# Nanobody substitutions against a bacterial GIY-YIG nuclease family protein

The target was a bacterial GIY-YIG nuclease family protein.

Target sequence: MLEPDSAPTCRVYIVELDPAVLSERKFVNANPRYVPGKLCLYVGSTALTPAERFANHRRGHKANRFVTRYGIRLRPDFYRHYPPMGRLEAELTEREAALELRAEGFGVWFNV

Starting nanobody, numbered sequentially along its chain: EVQLVESGGGLVQAGGSLRLSCVASGITVSTAKLAWYRQPPGNERDWVATIGKTKLYYADSVKGRFTVSRDNAKNTLYLQMNSLEPEDTATYYCWDQFNDIWGQGTLVTVSS

Structure prediction before any mutation:
């Protein structure tokens, strides 16, 4: 009970966002390296399945507003390689993945 | 223009080995995030392995049998496949995550 964050119950997941998200000033300001034409993505982590978590985003339940408004589909090809992990490790991996993708010119939002 | 070209597929007996190549142009393999996927006949494309800048990931079904490597001088990604099983029969694809570009695939047939 005292170490729930170390149990490998969390998964990193990635959602493709409609490029209309580039109309959002906060999104653009977070992505100064964005290359026109690259995908816009949301990176998160969850103790649910990615499909369940994405469905919650789409209906606005405990949701990120960019995913609710602009989320198109999950991109398992971008995250299948991440194993299940503890909650703290998943949060660190989420940040690392998001920053890696930003450095490569993707537009990225993640849970901070 | 980014291009990925796989080669090295063929017919091999169970227990045998093959090395697949994925020659890249328009990117630098040493800084890319690249993956191998396979599509068995009549089935969906399935993840095999991913190589990033610092980390390697393998699907459980291939761990200990398959090894991913790079030759930076030849700008080439390799998949060394050992102890092949008939279930490894598939068209093998390489994928560049940072550009979302797929190769054309190379067919591997493992006979019993």
């Amino acid at each position: 009970m005292l170490e729930p964050d170390s149990a490998p119950t969390c998964r990193v997941y990635i959602v493709e966002l409609d490029p209309a998200v580039l109309s959002e000033r906060k999104f653009v300001n977070a992505n100064p390296r964005y290359v026109p034409g690259k995908l816009c993505l949301y990176v998160g982590s969850t103790a649910l399945t990615p499909a369940e978590r994405f469905a919650n985003h789409r209906r606005g339940h405990k949701a990120n507003r960019f995913v609710t408004r602009y989320g198109i589909r999950l991109r398992p090809d971008f995250y299948r390689h991440y194993p299940p992990m503890g909650r703290l490790e998943a949060e660190l991996t989420e940040r690392e993945a998001a920053l890696e993708l930003r450095a490569e010119g993707f537009g990225v939002w993640f849970n901070v | 223009e980014v291009q990925l070209v796989e080669s090295g597929g063929g017919l091999v007996q169970a227990g045998g080995s093959l090395r697949l190549s994925c020659v890249a142009s328009g990117i630098t393999v040493s800084t890319a995030k690249l993956a191998w996927y396979r599509q068995p006949p009549g089935n969906e494309r399935d993840w095999v392995a991913t190589i990033g800048k610092t980390k390697l990931y393998y699907a459980d079904s291939v761990k200990g049998r398959f090894t991913v490597s790079r030759d930076n001088a030849k700008n080439t990604l390799y998949l060394q496949m050992n102890s092949l099983e008939p279930e490894d029969t598939a068209t093998y694809y390489c994928w560049d995550q940072f550009n979302d570009i797929w190769g054309q695939g190379t067919l591997v047939t493992v006979s019993s």

All structures and outcomes here were computed, so every statement about binding is a prediction rather than a measurement.

## Y57G + D100S

The Y57G + D100S mutant was predicted to be very harmful relative to the starting design. Binder Tyr57, in CDR2, had packed against the target loop residues His81, Tyr82 and Pro83, whereas glycine only grazed His81. In CDR3, Asp100 had formed a salt bridge with target Arg75, despite lying near the like charge of Asp77. Serine found no stable partner.

The binder shifted, and its Lys55 reached target Tyr82 and Glu89, while its Trp95 left Asp77 and Phe78. The new contacts apparently could not compensate, and the starting design was kept.

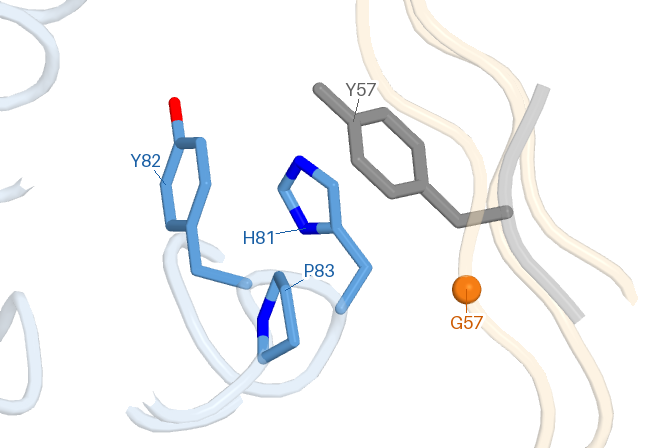
Y57G beside target His81, Tyr82 and Pro83, with the old side chain in gray, the new one in orange and target residues in blue. Dashes in these pictures mark polar contacts in a single prediction; the text goes by what most predictions agree on, which may be fewer bonds.

## K33R + Y57L

Combining K33R + Y57L was also predicted to be strongly harmful. Binder Lys33, in CDR1, had hydrogen-bonded to target His81 and Tyr82, packed on His81 and formed a salt bridge with Glu100. Arginine preserved the charge in a bulkier group, while leucine removed the aromatic ring at position 57. The mutant could not be placed reliably on the target, and the effects of the two substitutions could not be separated.

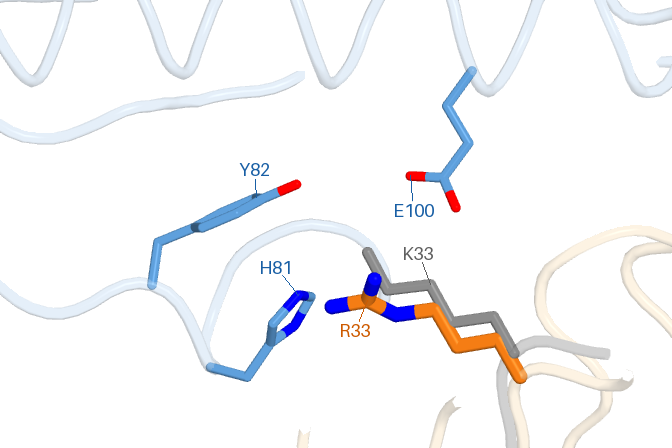
K33R with target His81, Tyr82 and Glu100.

## T50I

On its own, T50I was predicted to be severely harmful. Binder Thr50, in CDR2, had rested against target His81, as had Lys33, Trp47 and Tyr57. With isoleucine, no dependable binding arrangement emerged. A larger side chain lacking the hydroxyl may have fitted poorly into these crowded surroundings.

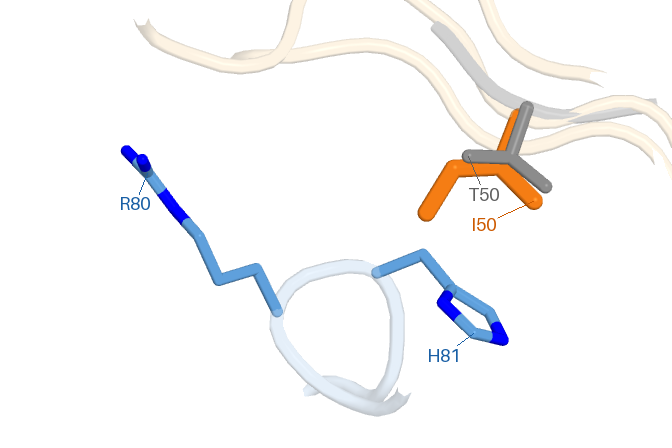
T50I, overlaid on the earlier design's pose, near target Arg80 and His81.

## K33N + D100S

The prediction for K33N + D100S was again very harmful. Short, neutral Asn33 made only glancing contact with target Glu100 and lost the lysine's interactions with His81 and Tyr82. Ser100 gave up the salt bridge to target Arg75. Elsewhere, binder Tyr37 gained a hydrogen bond to Arg80, but Trp95 came away from Phe78. Removing charge pairs on both sides of the site plausibly explained the decline, though neither substitution could be blamed alone.

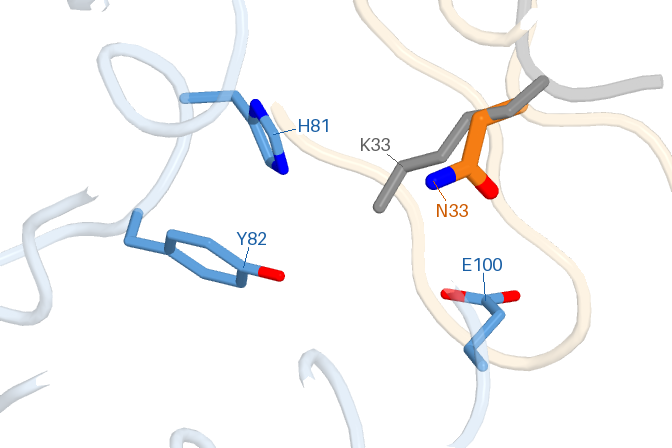
K33N with target His81, Tyr82 and Glu100.

## T50L

T50L was predicted to be harmful, although less so than isoleucine at the same position. Leucine still packed on target His81, but binder Lys33 lost both its hydrogen bond and its packing with that histidine. The extra bulk seemed to preserve a local contact at a neighbor's expense. The starting design remained the best design so far.

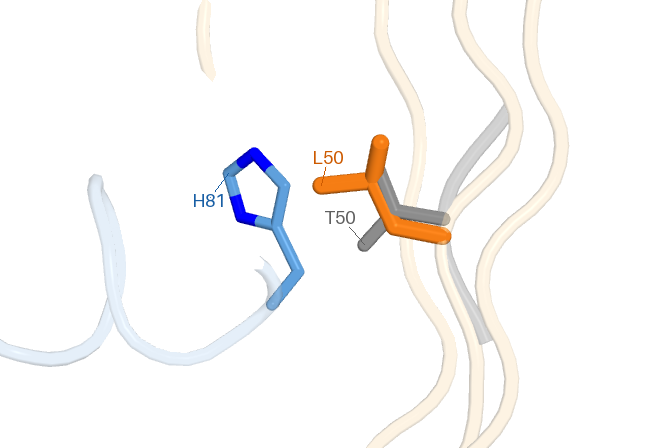
T50L next to target His81.

## K33N + F98E

K33N + F98E was predicted to be highly harmful. Binder Phe98, in CDR3, had lain against the target helix bearing Glu100, Leu101 and Glu104, with its backbone hydrogen-bonded to Lys38. The model gave no trustworthy position for the mutant. Glutamate would bring a negative charge to an already acidic surface just as Asn33 removed a positive one, so repulsion was a reasonable suspect.

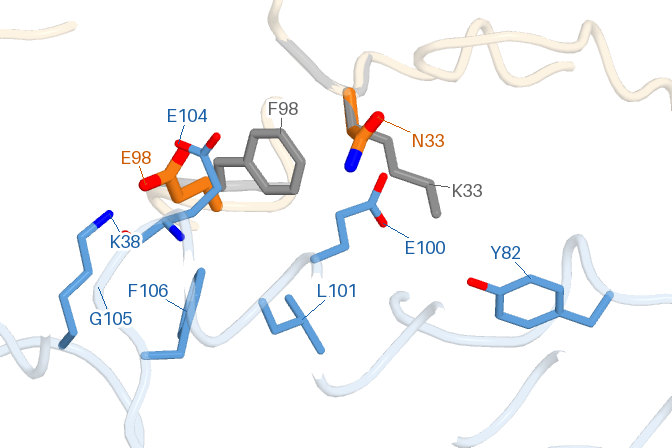
F98E + K33N, superimposed on the earlier pose, with target Lys38, Tyr82, Glu100, Leu101, Glu104, Gly105 and Phe106.

## Y57S + Q97I

Pairing Y57S + Q97I was predicted to be very harmful as well. Binder Gln97, in CDR3, had packed on target Phe78 and hydrogen-bonded to its backbone. An isoleucine side chain cannot form such a bond, and serine was probably too small to cover the loop as Tyr57 had. The complex was too uncertain for new contacts to be read.

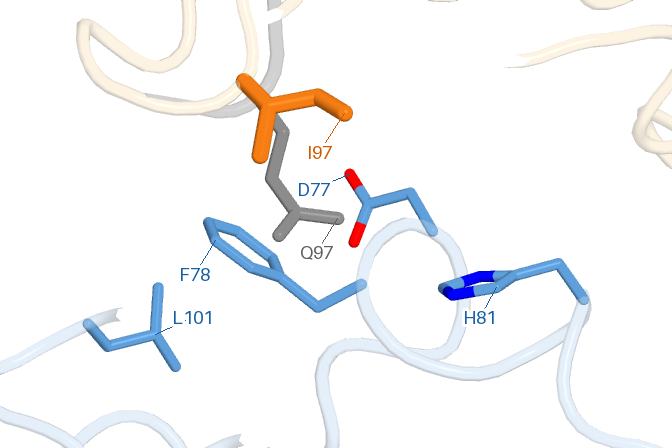
Q97I among target Asp77, Phe78, His81 and Leu101.

## K33D + Q97L

For K33D + Q97L, the predicted effect was severely harmful, and no reliable complex formed in the model. Aspartate reversed the binder charge that had paired with target Glu100. Leucine offered a hydrophobic surface to target Phe78 but no amide for its backbone. Either change could have contributed.

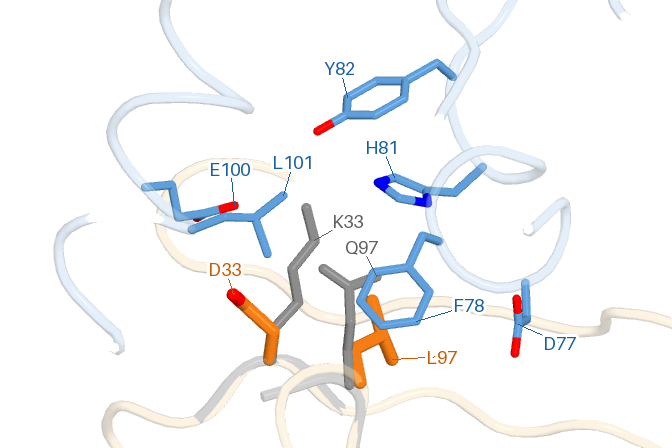
Q97L + K33D, laid over the earlier pose, with target Asp77, Phe78, His81, Tyr82, Glu100 and Leu101.

## W95Y

W95Y was predicted to be helpful. Binder Trp95, in CDR3, had packed on Asp77 and Phe78 in a short target helix. Tyrosine retained only the Asp77 contact, and binder Gln97 lost its hydrogen bond to the Phe78 backbone. These losses did not explain the gain, although a smaller ring may have been easier to accommodate. The mutant became the best design so far, and the next substitutions were made on it.

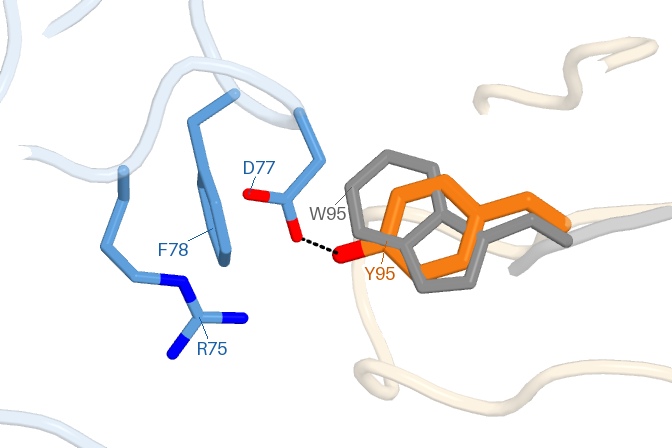
W95Y beside target Arg75, Asp77 and Phe78.

## D100N

Compared with the W95Y design, D100N was predicted to be strongly harmful. Asparagine is nearly the same size as aspartate, but the salt bridge to target Arg75 became only a hydrogen bond. In the binder framework, Asp46 also lost its salt bridge to target Arg80, while Tyr37 began to pack on that arginine. Because the substitution stood alone, it suggested that the negative charge at binder position 100 mattered, consistent with both earlier D100S mutants.

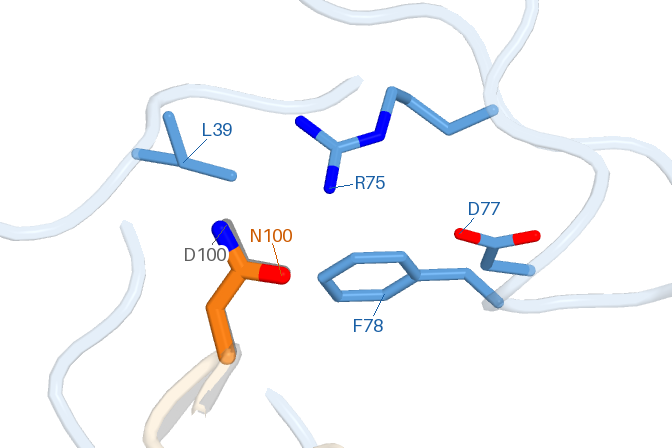
D100N with target Leu39, Arg75, Asp77 and Phe78.

## Y95R + N99D

The double substitution Y95R + N99D was predicted to be very harmful. Binder Tyr95 had packed on target Asp77, while Asn99, also in CDR3, had scarcely reached Lys38. Each new charge might have seemed to complement its target neighbor, yet the binder had no convincing placement. Nearby opposite charges do not guarantee a salt bridge, and losing the ring at position 95 may have been costly.

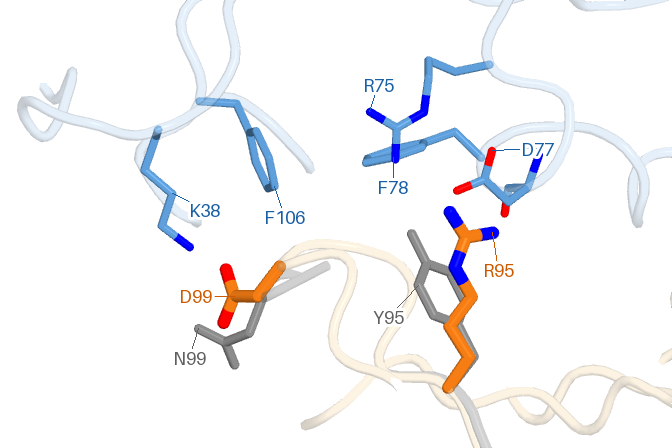
Y95R + N99D, overlaid on the earlier pose, with target Lys38, Arg75, Asp77, Phe78 and Phe106.

## Y57L

Tested alone on the W95Y design, Y57L was predicted to be highly harmful. The tyrosine's packing across target His81, Tyr82 and Pro83 gave way to an uncertain complex. Hydrophobicity by itself was apparently insufficient, perhaps because branched leucine lacks the flat face that an aromatic ring presents to histidine.

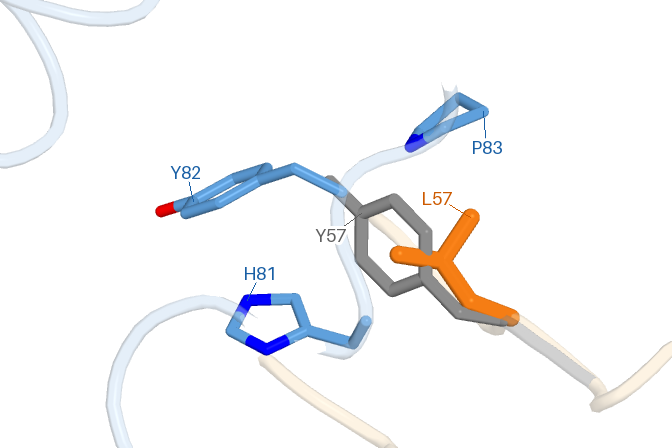
Y57L, superimposed on the earlier pose, beside target His81, Tyr82 and Pro83.

## Y57Q

Y57Q, too, was predicted to be severely harmful. Glutamine offered length and hydrogen-bonding groups, but the model could not settle the binder against the target's His81 loop. A flexible polar side chain seemed no better than leucine as a replacement for the ring.

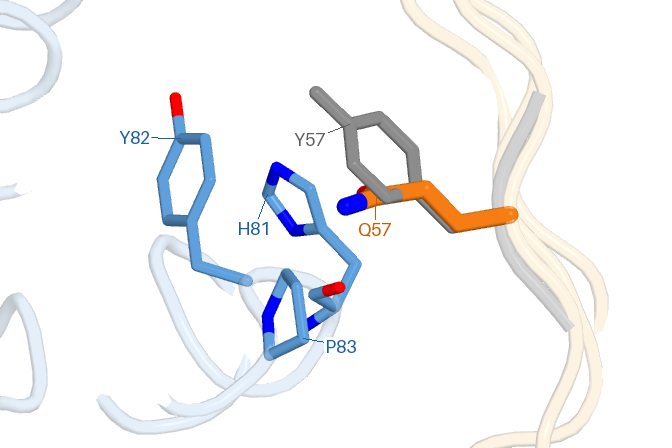
Y57Q, laid over the earlier pose, near target His81, Tyr82 and Pro83.

## Q97I + F98L

Together, Q97I + F98L were predicted to be very harmful. In the best design so far, binder Gln97 packed on target Phe78, and Phe98 packed on Glu100 and Glu104 while its backbone bonded to Lys38. None of these contacts could be confirmed in the mutant, whose placement was unreliable. Branched aliphatic side chains may have matched these surfaces poorly, but neither was tested alone.

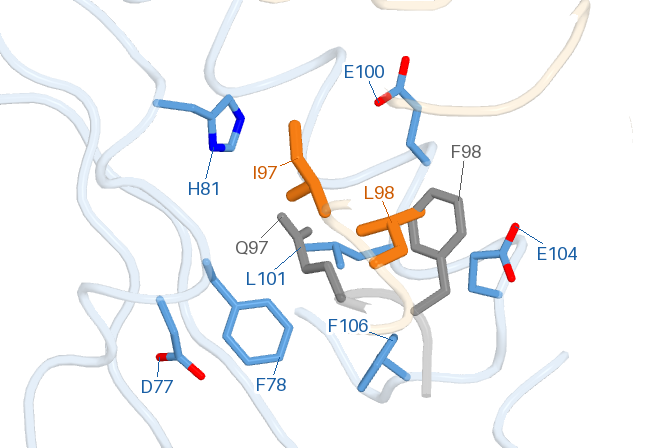
F98L + Q97I with target Asp77, Phe78, His81, Glu100, Leu101, Glu104 and Phe106.

## Y57S

As a single substitution, Y57S was predicted to be strongly harmful. Serine kept a hydroxyl but removed the ring that had covered target His81, Tyr82 and Pro83, and no credible binding geometry resulted. This pointed to the ring as the useful part of binder Tyr57. The W95Y design remained the best design so far.

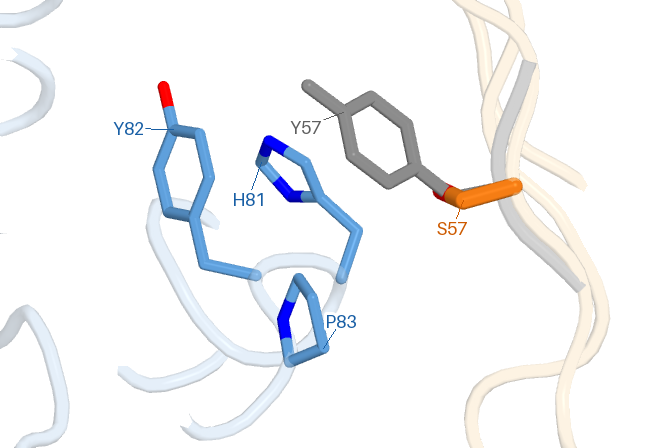
Y57S, overlaid on the earlier pose, with target His81, Tyr82 and Pro83.

## Y57W + Y95F

Y57W + Y95F was predicted to be helpful. Binder Trp57 packed on target His81, without the tyrosine's contacts to Tyr82 and Pro83. Phe95 kept the contact with target Asp77 and regained Phe78. Binder Gln97 recovered its hydrogen bond to the Phe78 backbone, and Asp100 now also packed on Phe78.

A broad ring over the histidine and a compact, nonpolar ring beside Phe78 were both plausible sources of the gain, but their contributions were not isolated. Both substitutions were carried forward as the best design so far.

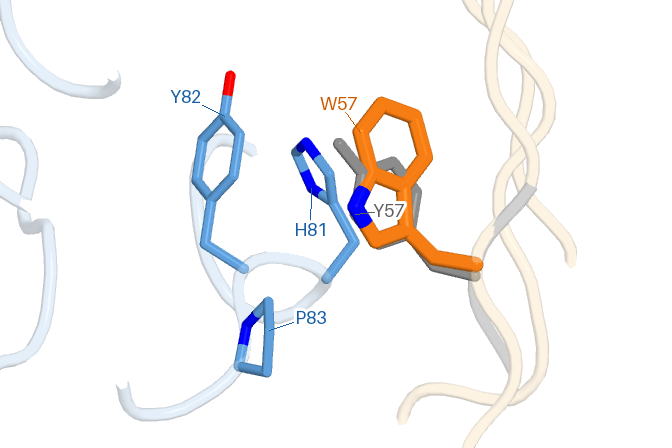
Y57W beside target His81, Tyr82 and Pro83.

## T50H + F95Y

Against that design, T50H + F95Y was predicted to be very harmful. Binder His50 still packed on target His81. Tyr95 touched Asp77 but lost Phe78, and the Gln97 hydrogen bond and Asp100 packing with Phe78 disappeared too. Tyr95 had served well earlier, whereas other enlargements of Thr50 had not, which cast suspicion on the histidine without proving it responsible. Neither substitution was kept.

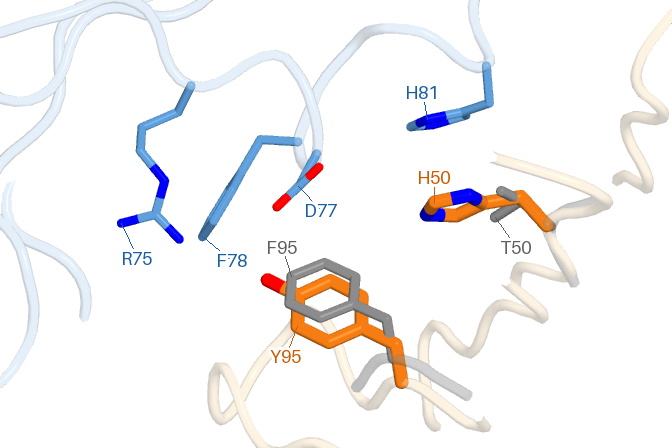
F95Y + T50H with target Arg75, Asp77, Phe78 and His81.

## What the target asked of a binder

The best design overall differed from the start by Y57W + W95F. It was predicted to bind better, with a confidently modelled interface.

Final sequence: EVQLVESGGGLVQAGGSLRLSCVASGITVSTAKLAWYRQPPGNERDWVATIGKTKLWYADSVKGRFTVSRDNAKNTLYLQMNSLEPEDTATYYCFDQFNDIWGQGTLVTVSS

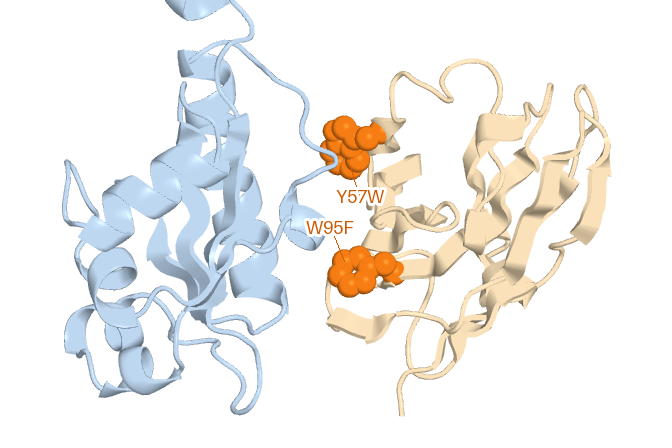
The whole final complex, with the target in pale blue, the binder in pale orange and side chains that differ from the start as orange spheres.

The predictions favored close packing around target His81, supplied by binder Lys33, Trp47, Thr50 and Trp57. Position 57 appeared to need an aromatic ring, since leucine, glutamine and serine each fared badly alone. Position 50 did best as a small threonine.

At target Asp77 and Phe78, the predictions favored an aromatic ring smaller than tryptophan at binder position 95, supported by Tyr37, Gln97 and Trp102. Binder Phe98 covered the target helix at Glu100, Leu101 and Glu104.

Complementary charges completed the modelled interface: binder Lys33 and Lys53 paired with target Glu100 and Glu104, and binder Asp46 and Asp100 with target Arg80 and Arg75. The evidence was most direct for the charge of Asp100. Lys33, Gln97 and Phe98 were changed only in double mutants, all predicted to be harmful, while Asp46 and Lys53 were never varied. The predictions argued against removing the ring at binder position 57, enlarging position 50 or neutralizing position 100 and, less directly, against placing acidic side chains opposite the target's acidic helix.